The helix-turn-helix domain-containing protein from an unclassified Arthrobacter poses a problem of mixed chemistry. Its greasy and aromatic side chains lie beside positive charges and exposed backbone, so a binder must cover the former without stranding polar groups away from water.

The target sequence is: MSRIDELFEGLPTHLTVDQLAAILGNNRVTVYRWLQSGELPGIKLGKTWIILRDEVRDYLMSKHNQTRPSGTAGQDADLVEDDGGDDAT

The starting minibinder, 93 residues in four helices, is: SPEARRRAAARELRFFLTVLIPMLREGMRMLEDPREGAELARIGEEEGVPEADYRRAGRRSHRVFERIARLVEAGDILGAFDVKVRAYAEALQ

Computed backbone of the complex, before any changes:
Amino acid sequence: MSRIDELFEGLPTHLTVDQLAAILGNNRVTVYRWLQSGELPGIKLGKTWIILRDEVRDYLMSKHNQTRPSGTAGQDADLVEDDGGDDAT
Amino acid sequence: SPEARRRAAARELRFFLTVLIPMLREGMRMLEDPREGAELARIGEEEGVPEADYRRAGRRSHRVFERIARLVEAGDILGAFDVKVRAYAEALQ
Repeated sequence: MSRIDELFEGLPTHLTVDQLAAILGNNRVTVYRWLQSGELPGIKLGKTWIILRDEVRDYLMSKHNQTRPSGTAGQDADLVEDDGGDDAT
Repeated sequence: SPEARRRAAARELRFFLTVLIPMLREGMRMLEDPREGAELARIGEEEGVPEADYRRAGRRSHRVFERIARLVEAGDILGAFDVKVRAYAEALQ
């Protein structure tokens, strides 16, 4: 299970805008803006937004894969850890 | 072990820092930008969200995410993770 999947554990298959805003840490209007622009996955049917949990998850994983640091910047030093580090026993 | 726990927290925080914080910062920039702010106001009117409400939500999220970022910068990885977990629990209640 990826780190992003833990954000979605226990959430329903369809998300409300409030739930999506909570996941992203953004206010509702900004989320509506991104839904309307197509930046976030969702379909407006009449007055209701249909937001599928798994499509949001896939979108965020896509952003994560695109933004992974190359390892040349010093900001990685404090946060980077090996999975099986020598000191981890 | 404490080391393994810190490493797991750091891995989760890396995703948070590389994806979610930049999205929050863009949302905050949009709220403060005259053109984007006007567009957000138009959407708030259309979706029935009062401006005071979504600006208050934005300020709250900004304070929480900034606290997480400061704790990470100070090397308090477990503290930053605890703040993140509590903020999500409150937001999703």

Every structure and binding outcome here comes from computation, not experiment. Each step mutates the running best, initially the starting design.

L40, in binder helix 2, rests against target V29 and R33. Is L40→F worth making? Probably not; binding is predicted to fall. The ring meets the same two residues, but binder F65 loses its contact with target G25, and binder Y88 its hydrogen bond to the target's I23 backbone. The extra bulk may disturb the fit farther away.

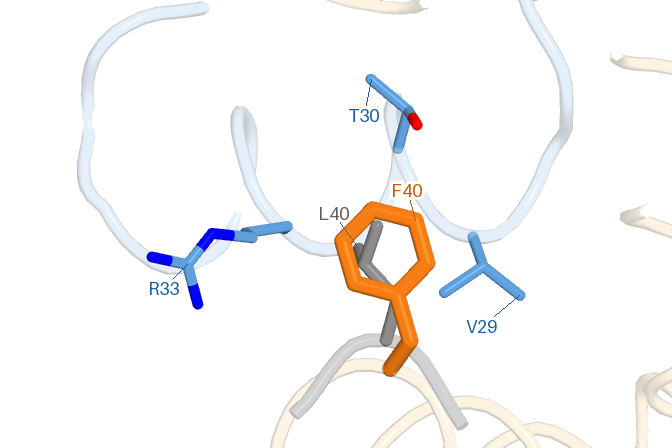
L40→F beside target V29, T30 and R33, with the old side chain gray, the new one orange and target residues blue. In every panel, a dashed line is a polar contact in that particular model; only those that persist from model to model count as bonds in the text.

Binder V72, in helix 3, has no lasting contact with the target. Which direction does binding move with V72→E? Sharply downward, in the prediction. No reliable bound arrangement emerges. Contacts do not explain this, though the charge might upset the binder's own fold.

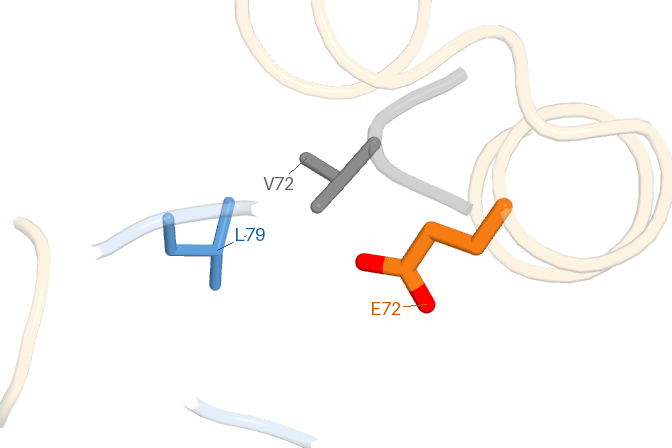
V72→E overlaid on the earlier pose, with target L79.

Binder L31, in helix 1, only grazes target N27. Does L31→P make binding stronger or weaker? Far weaker, by computation. The variant cannot be placed with confidence. Proline lacks a backbone amide hydrogen and probably disrupts the helix.

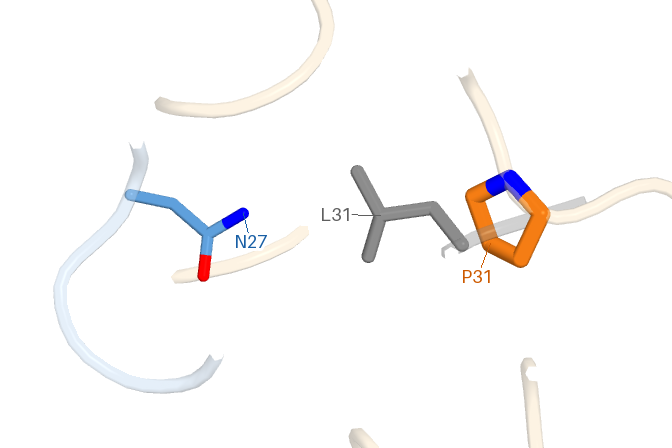
L31→P overlaid on the earlier pose, with target N27.

Binder E39, in helix 2, lies against target R33. Is E39→K worth pursuing? No, it is expected to bind worse. The lysine puts a positive charge near that arginine, making repulsion the likely cause.

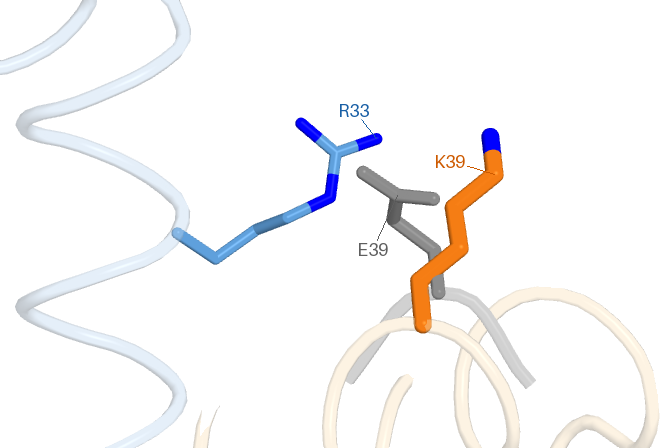
E39→K beside target R33.

In binder helix 1, F15 contacts target I4 and H64, and L20 contacts target L24; in helix 3, A57 skims target N27. Are F15→L, L20→Q and A57→L worth making together? Probably not; a drop in binding is predicted. L15 keeps only H64, Q20 just brushes target I23 and L24, and L57 still skims N27. Lost hydrophobic packing at position 20 is a plausible cause, but the mutations are not separated.

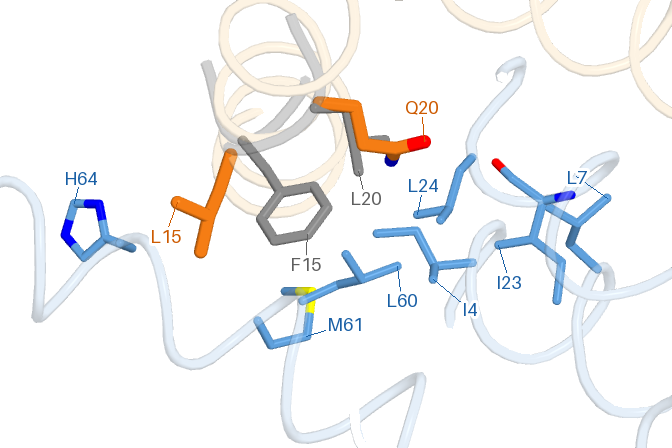
F15→L and L20→Q among target I4, I23, L24 and H64.

Binder E46, in helix 2, makes glancing contact with target Q36 and K44. Which way does binding go with E46→P? Steeply downward, as modelled. No dependable complex is found. With so little contact to lose, proline's strain on the helix seems responsible.

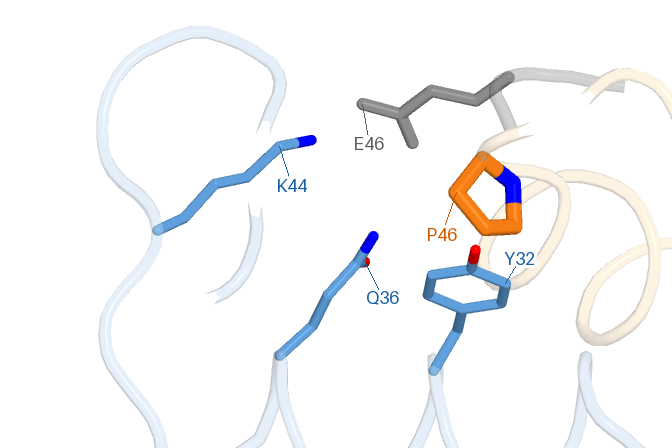
E46→P overlaid on the earlier pose, with target Y32, Q36 and K44.

Binder I77, in helix 4, has no consistent partner on the target. Is binding stronger or weaker with I77→R? Weaker, the prediction says. The arginine finds no steady partner either, yet the binder shifts, parting its I43 from target V29 and its F65 from target G25 while gaining other contacts. The effect appears indirect.

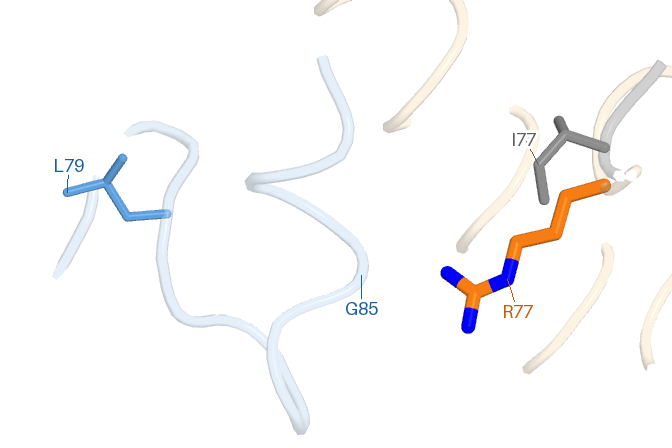
I77→R with target L79 and G85.

In binder helix 1, M23 nestles against target L24, W34 and K63, and E26 also meets W34. E47, in helix 2, touches target Y32 and forms a salt bridge with target K44. Is the combination of M23→D, E26→W and E47→L worth pursuing? No, its predicted binding is much worse. Its placement becomes uncertain. A charge in methionine's largely greasy niche and the missing salt bridge could both contribute.

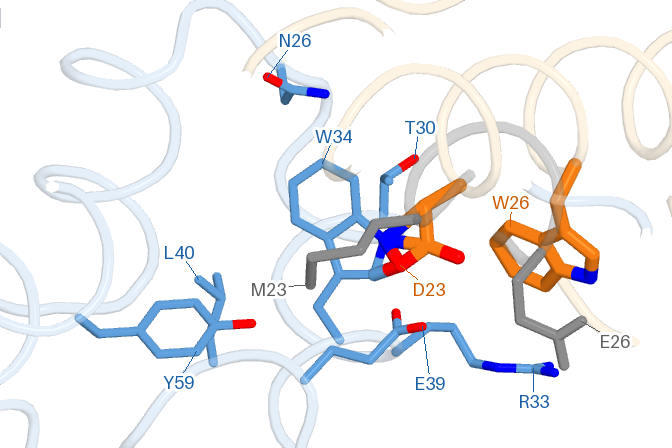
M23→D and E26→W near target N26, R33 and W34.

Binder F15 touches target I4 and H64, binder L40 touches target V29 and R33, and the binder's loop residue V49 touches target R28 and V29. Are F15→D, L40→I and V49→I worth making? Not for binding; little change is expected. In a shifted pose, D15 hydrogen-bonds to H64, I40 loses R33, and I49 adds target Y32. Gains and losses may cancel, and the starting design remains the running best.

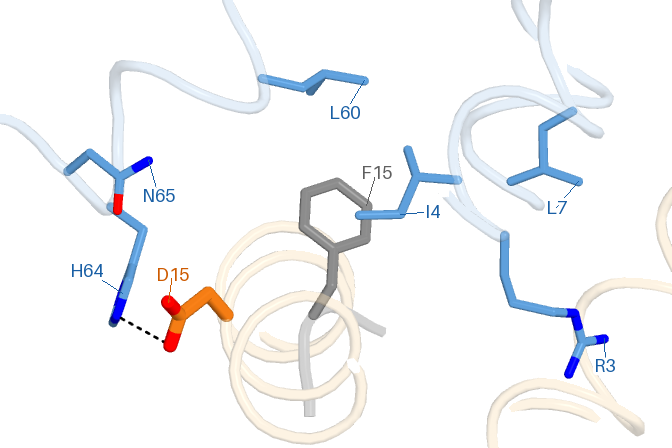
F15→D near target I4, L7 and H64.

In binder helix 1, E12 and R14 lightly touch target R3 and L79 respectively, while L40 in helix 2 sits on target V29 and R33. Where does binding move with E12→D, R14→K and L40→R? Far downward, by prediction. No trustworthy pose results. Placing arginine beside target R33 is the most suspect change, though the two conservative mutations cannot be cleared.

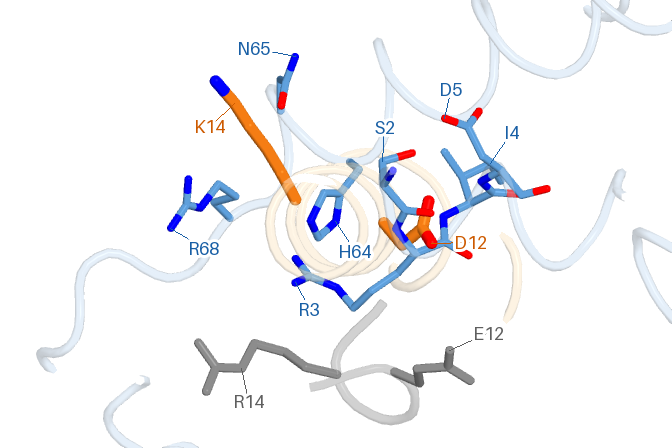
E12→D and R14→K overlaid on the earlier pose, with target S2, R3, I4 and H64.

The ring of binder F15 leans on target I4 and H64. Does F15→E alone give stronger or weaker binding? Stronger, as computed, and this becomes the running best. E15 keeps H64, and the binder shifts so that its L13 meets target R3 and I4, and its F16 meets I4. Glutamate may suit the histidine while its neighbours cover the greasy patch. Similar neighbouring contacts arise in the combinations containing L15 and D15, where accompanying mutations may mask a benefit.

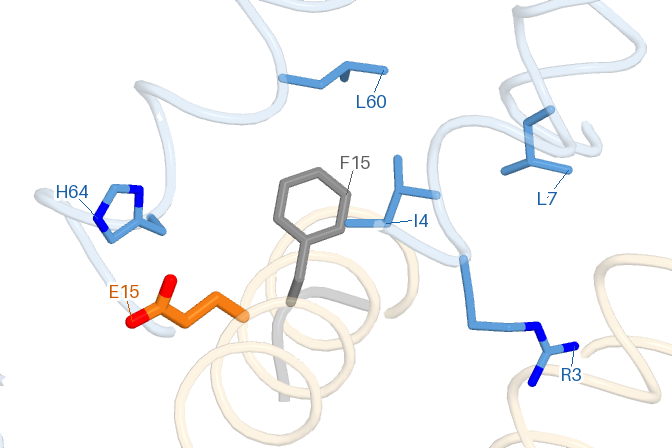
F15→E near target R3, I4 and H64.

In the new running best, F81 of helix 4 covers target R3, I4 and L7. Is F81→I worth pursuing? No, it is predicted to bind less well. Isoleucine holds no steady target contact, and binder F16 loses target L60. The ring's reach probably matters here.

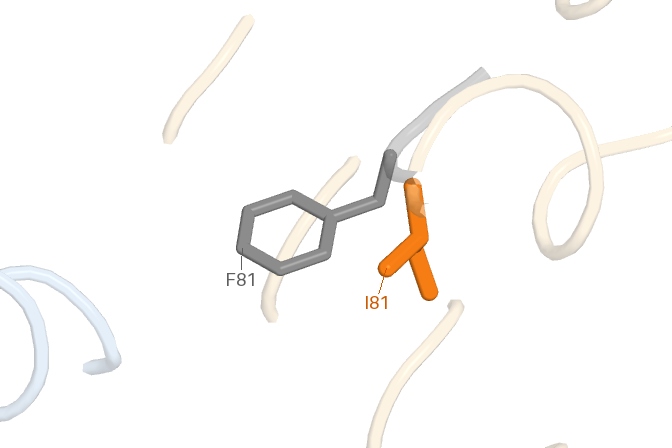
F81→I, with the old binder overlaid on the new pose.

Binder K84, also in helix 4, lies along target L7 and hydrogen-bonds to the backbone of target A22 and I23. Is K84→Y worth making? Probably, yes. A gain in binding is predicted, and Y84 joins E15 in the running best. Tyrosine retains the L7 contact and the I23 bond, while binder L20 gains target L60 and binder F65 regains target G25, replacing other contacts there. A rigid ring that still donates a hydrogen bond may fit better than flexible, charged lysine.

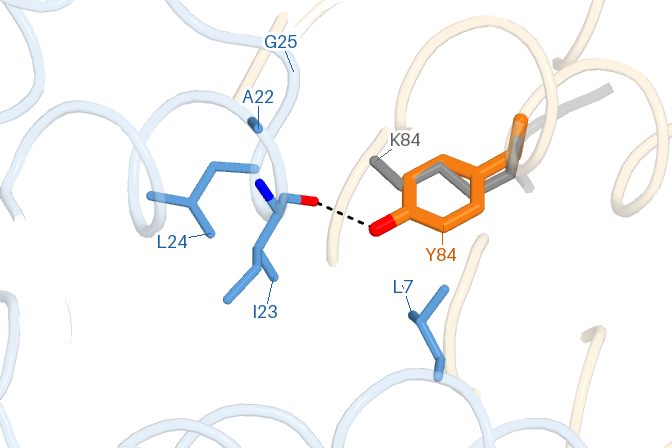
K84→Y beside target L7, A22 and I23.

Binder M30, in helix 1, presses against target R33 and W34. Which direction does binding take with M30→W? Downward, and by a large predicted margin. The complex can no longer be modelled reliably. Tryptophan may be too bulky for a space that pliable methionine fits.

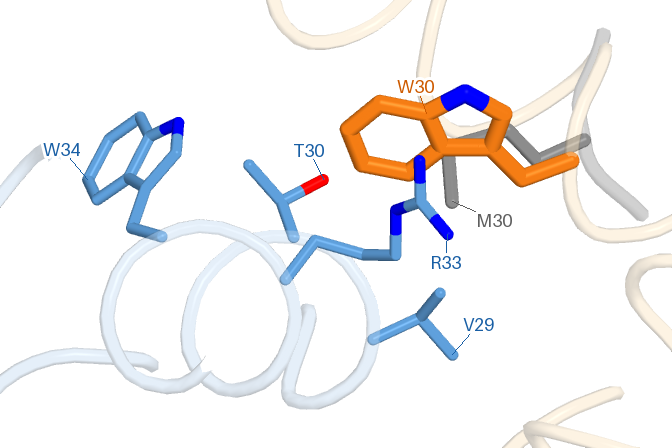
M30→W beside target V29, T30, R33 and W34.

Binder L24, in helix 1, grazes target G25 and N26. In helix 4, Y88 contacts target L7, A22 and I23, and A91 contacts A22. Is binding stronger or weaker with L24→N, Y88→L and A91→R? Stronger, by prediction, so all three enter the running best. N24 hydrogen-bonds to the target backbone at G25, and R91 does so at A21 and N26, while L88 keeps the tyrosine's partners. Satisfying exposed backbone plausibly helps, but no single mutation can take the credit.

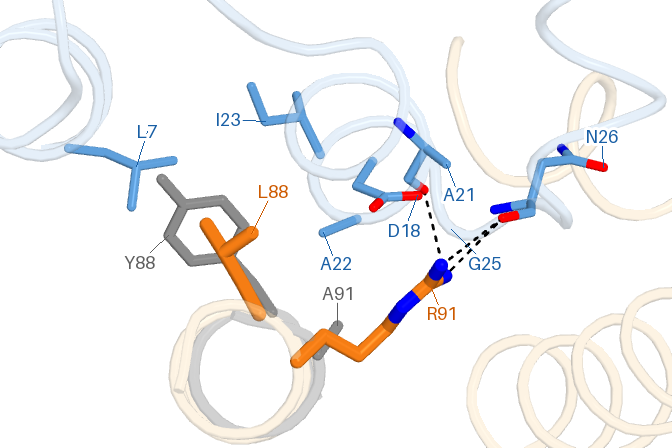
Y88→L and A91→R among target L7, A21, A22, I23 and N26.

Binder N24 now bonds to the backbone of target G25. Is N24→E worth pursuing? Not for binding, which is predicted to be about unchanged, so N24 stays. Glutamate only brushes target L24, G25 and N26, and binder S61 trades its hydrogen bond to G25 for simple contact. This suggests that the asparagine's bond is dispensable.

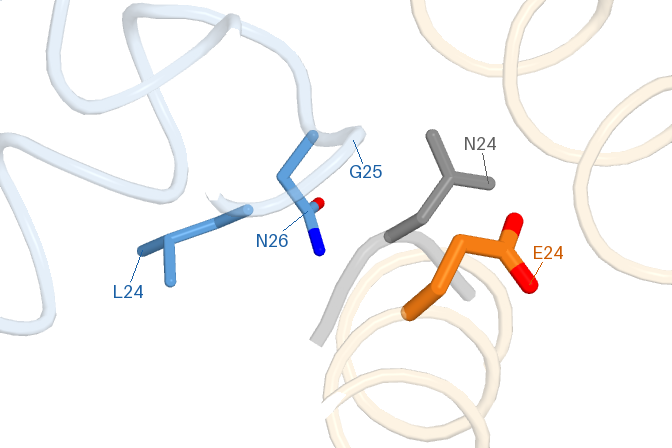
N24→E beside target L24, G25 and N26.

The overall best design carries F15→E, L24→N, K84→Y, Y88→L and A91→R. It is predicted to bind far better than the start, with a confidently modelled interface.

Its sequence is: SPEARRRAAARELREFLTVLIPMNREGMRMLEDPREGAELARIGEEEGVPEADYRRAGRRSHRVFERIARLVEAGDILGAFDVYVRALAERLQ

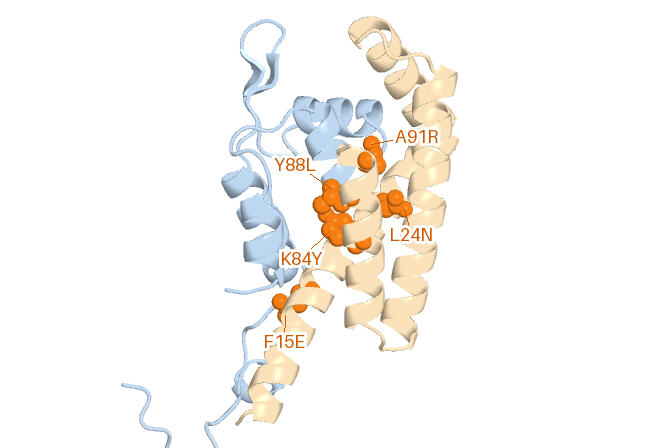
The whole final complex, target pale blue and binder pale orange, with side chains that differ from the start as orange spheres.

For this target, the predictions favor hydrophobic cover edged with polar groups. Binder L13, F16 and F81 cover the patch around target I4 and L7, with a ring preferred to isoleucine at 81. Binder L20 and M23 meet target L24, flexible M30 meets target W34, and aliphatic L40, I43 and V49 surround target V29. At the edges, the favored design has glutamate at 15 beside target H64, tyrosine at 84 bonding to the target backbone, and, as a group, N24, L88 and the backbone-binding R91, although position 24 also tolerates glutamate.

The predictions argue against positive charge facing target R33, bulky rings at binder positions 30 and 40, and proline in the helices. They also disfavor glutamate at 72 and arginine at 77, despite the lack of steady target contact there. Polar replacements at 20 and 23 look risky too, though that evidence comes only from combined mutations.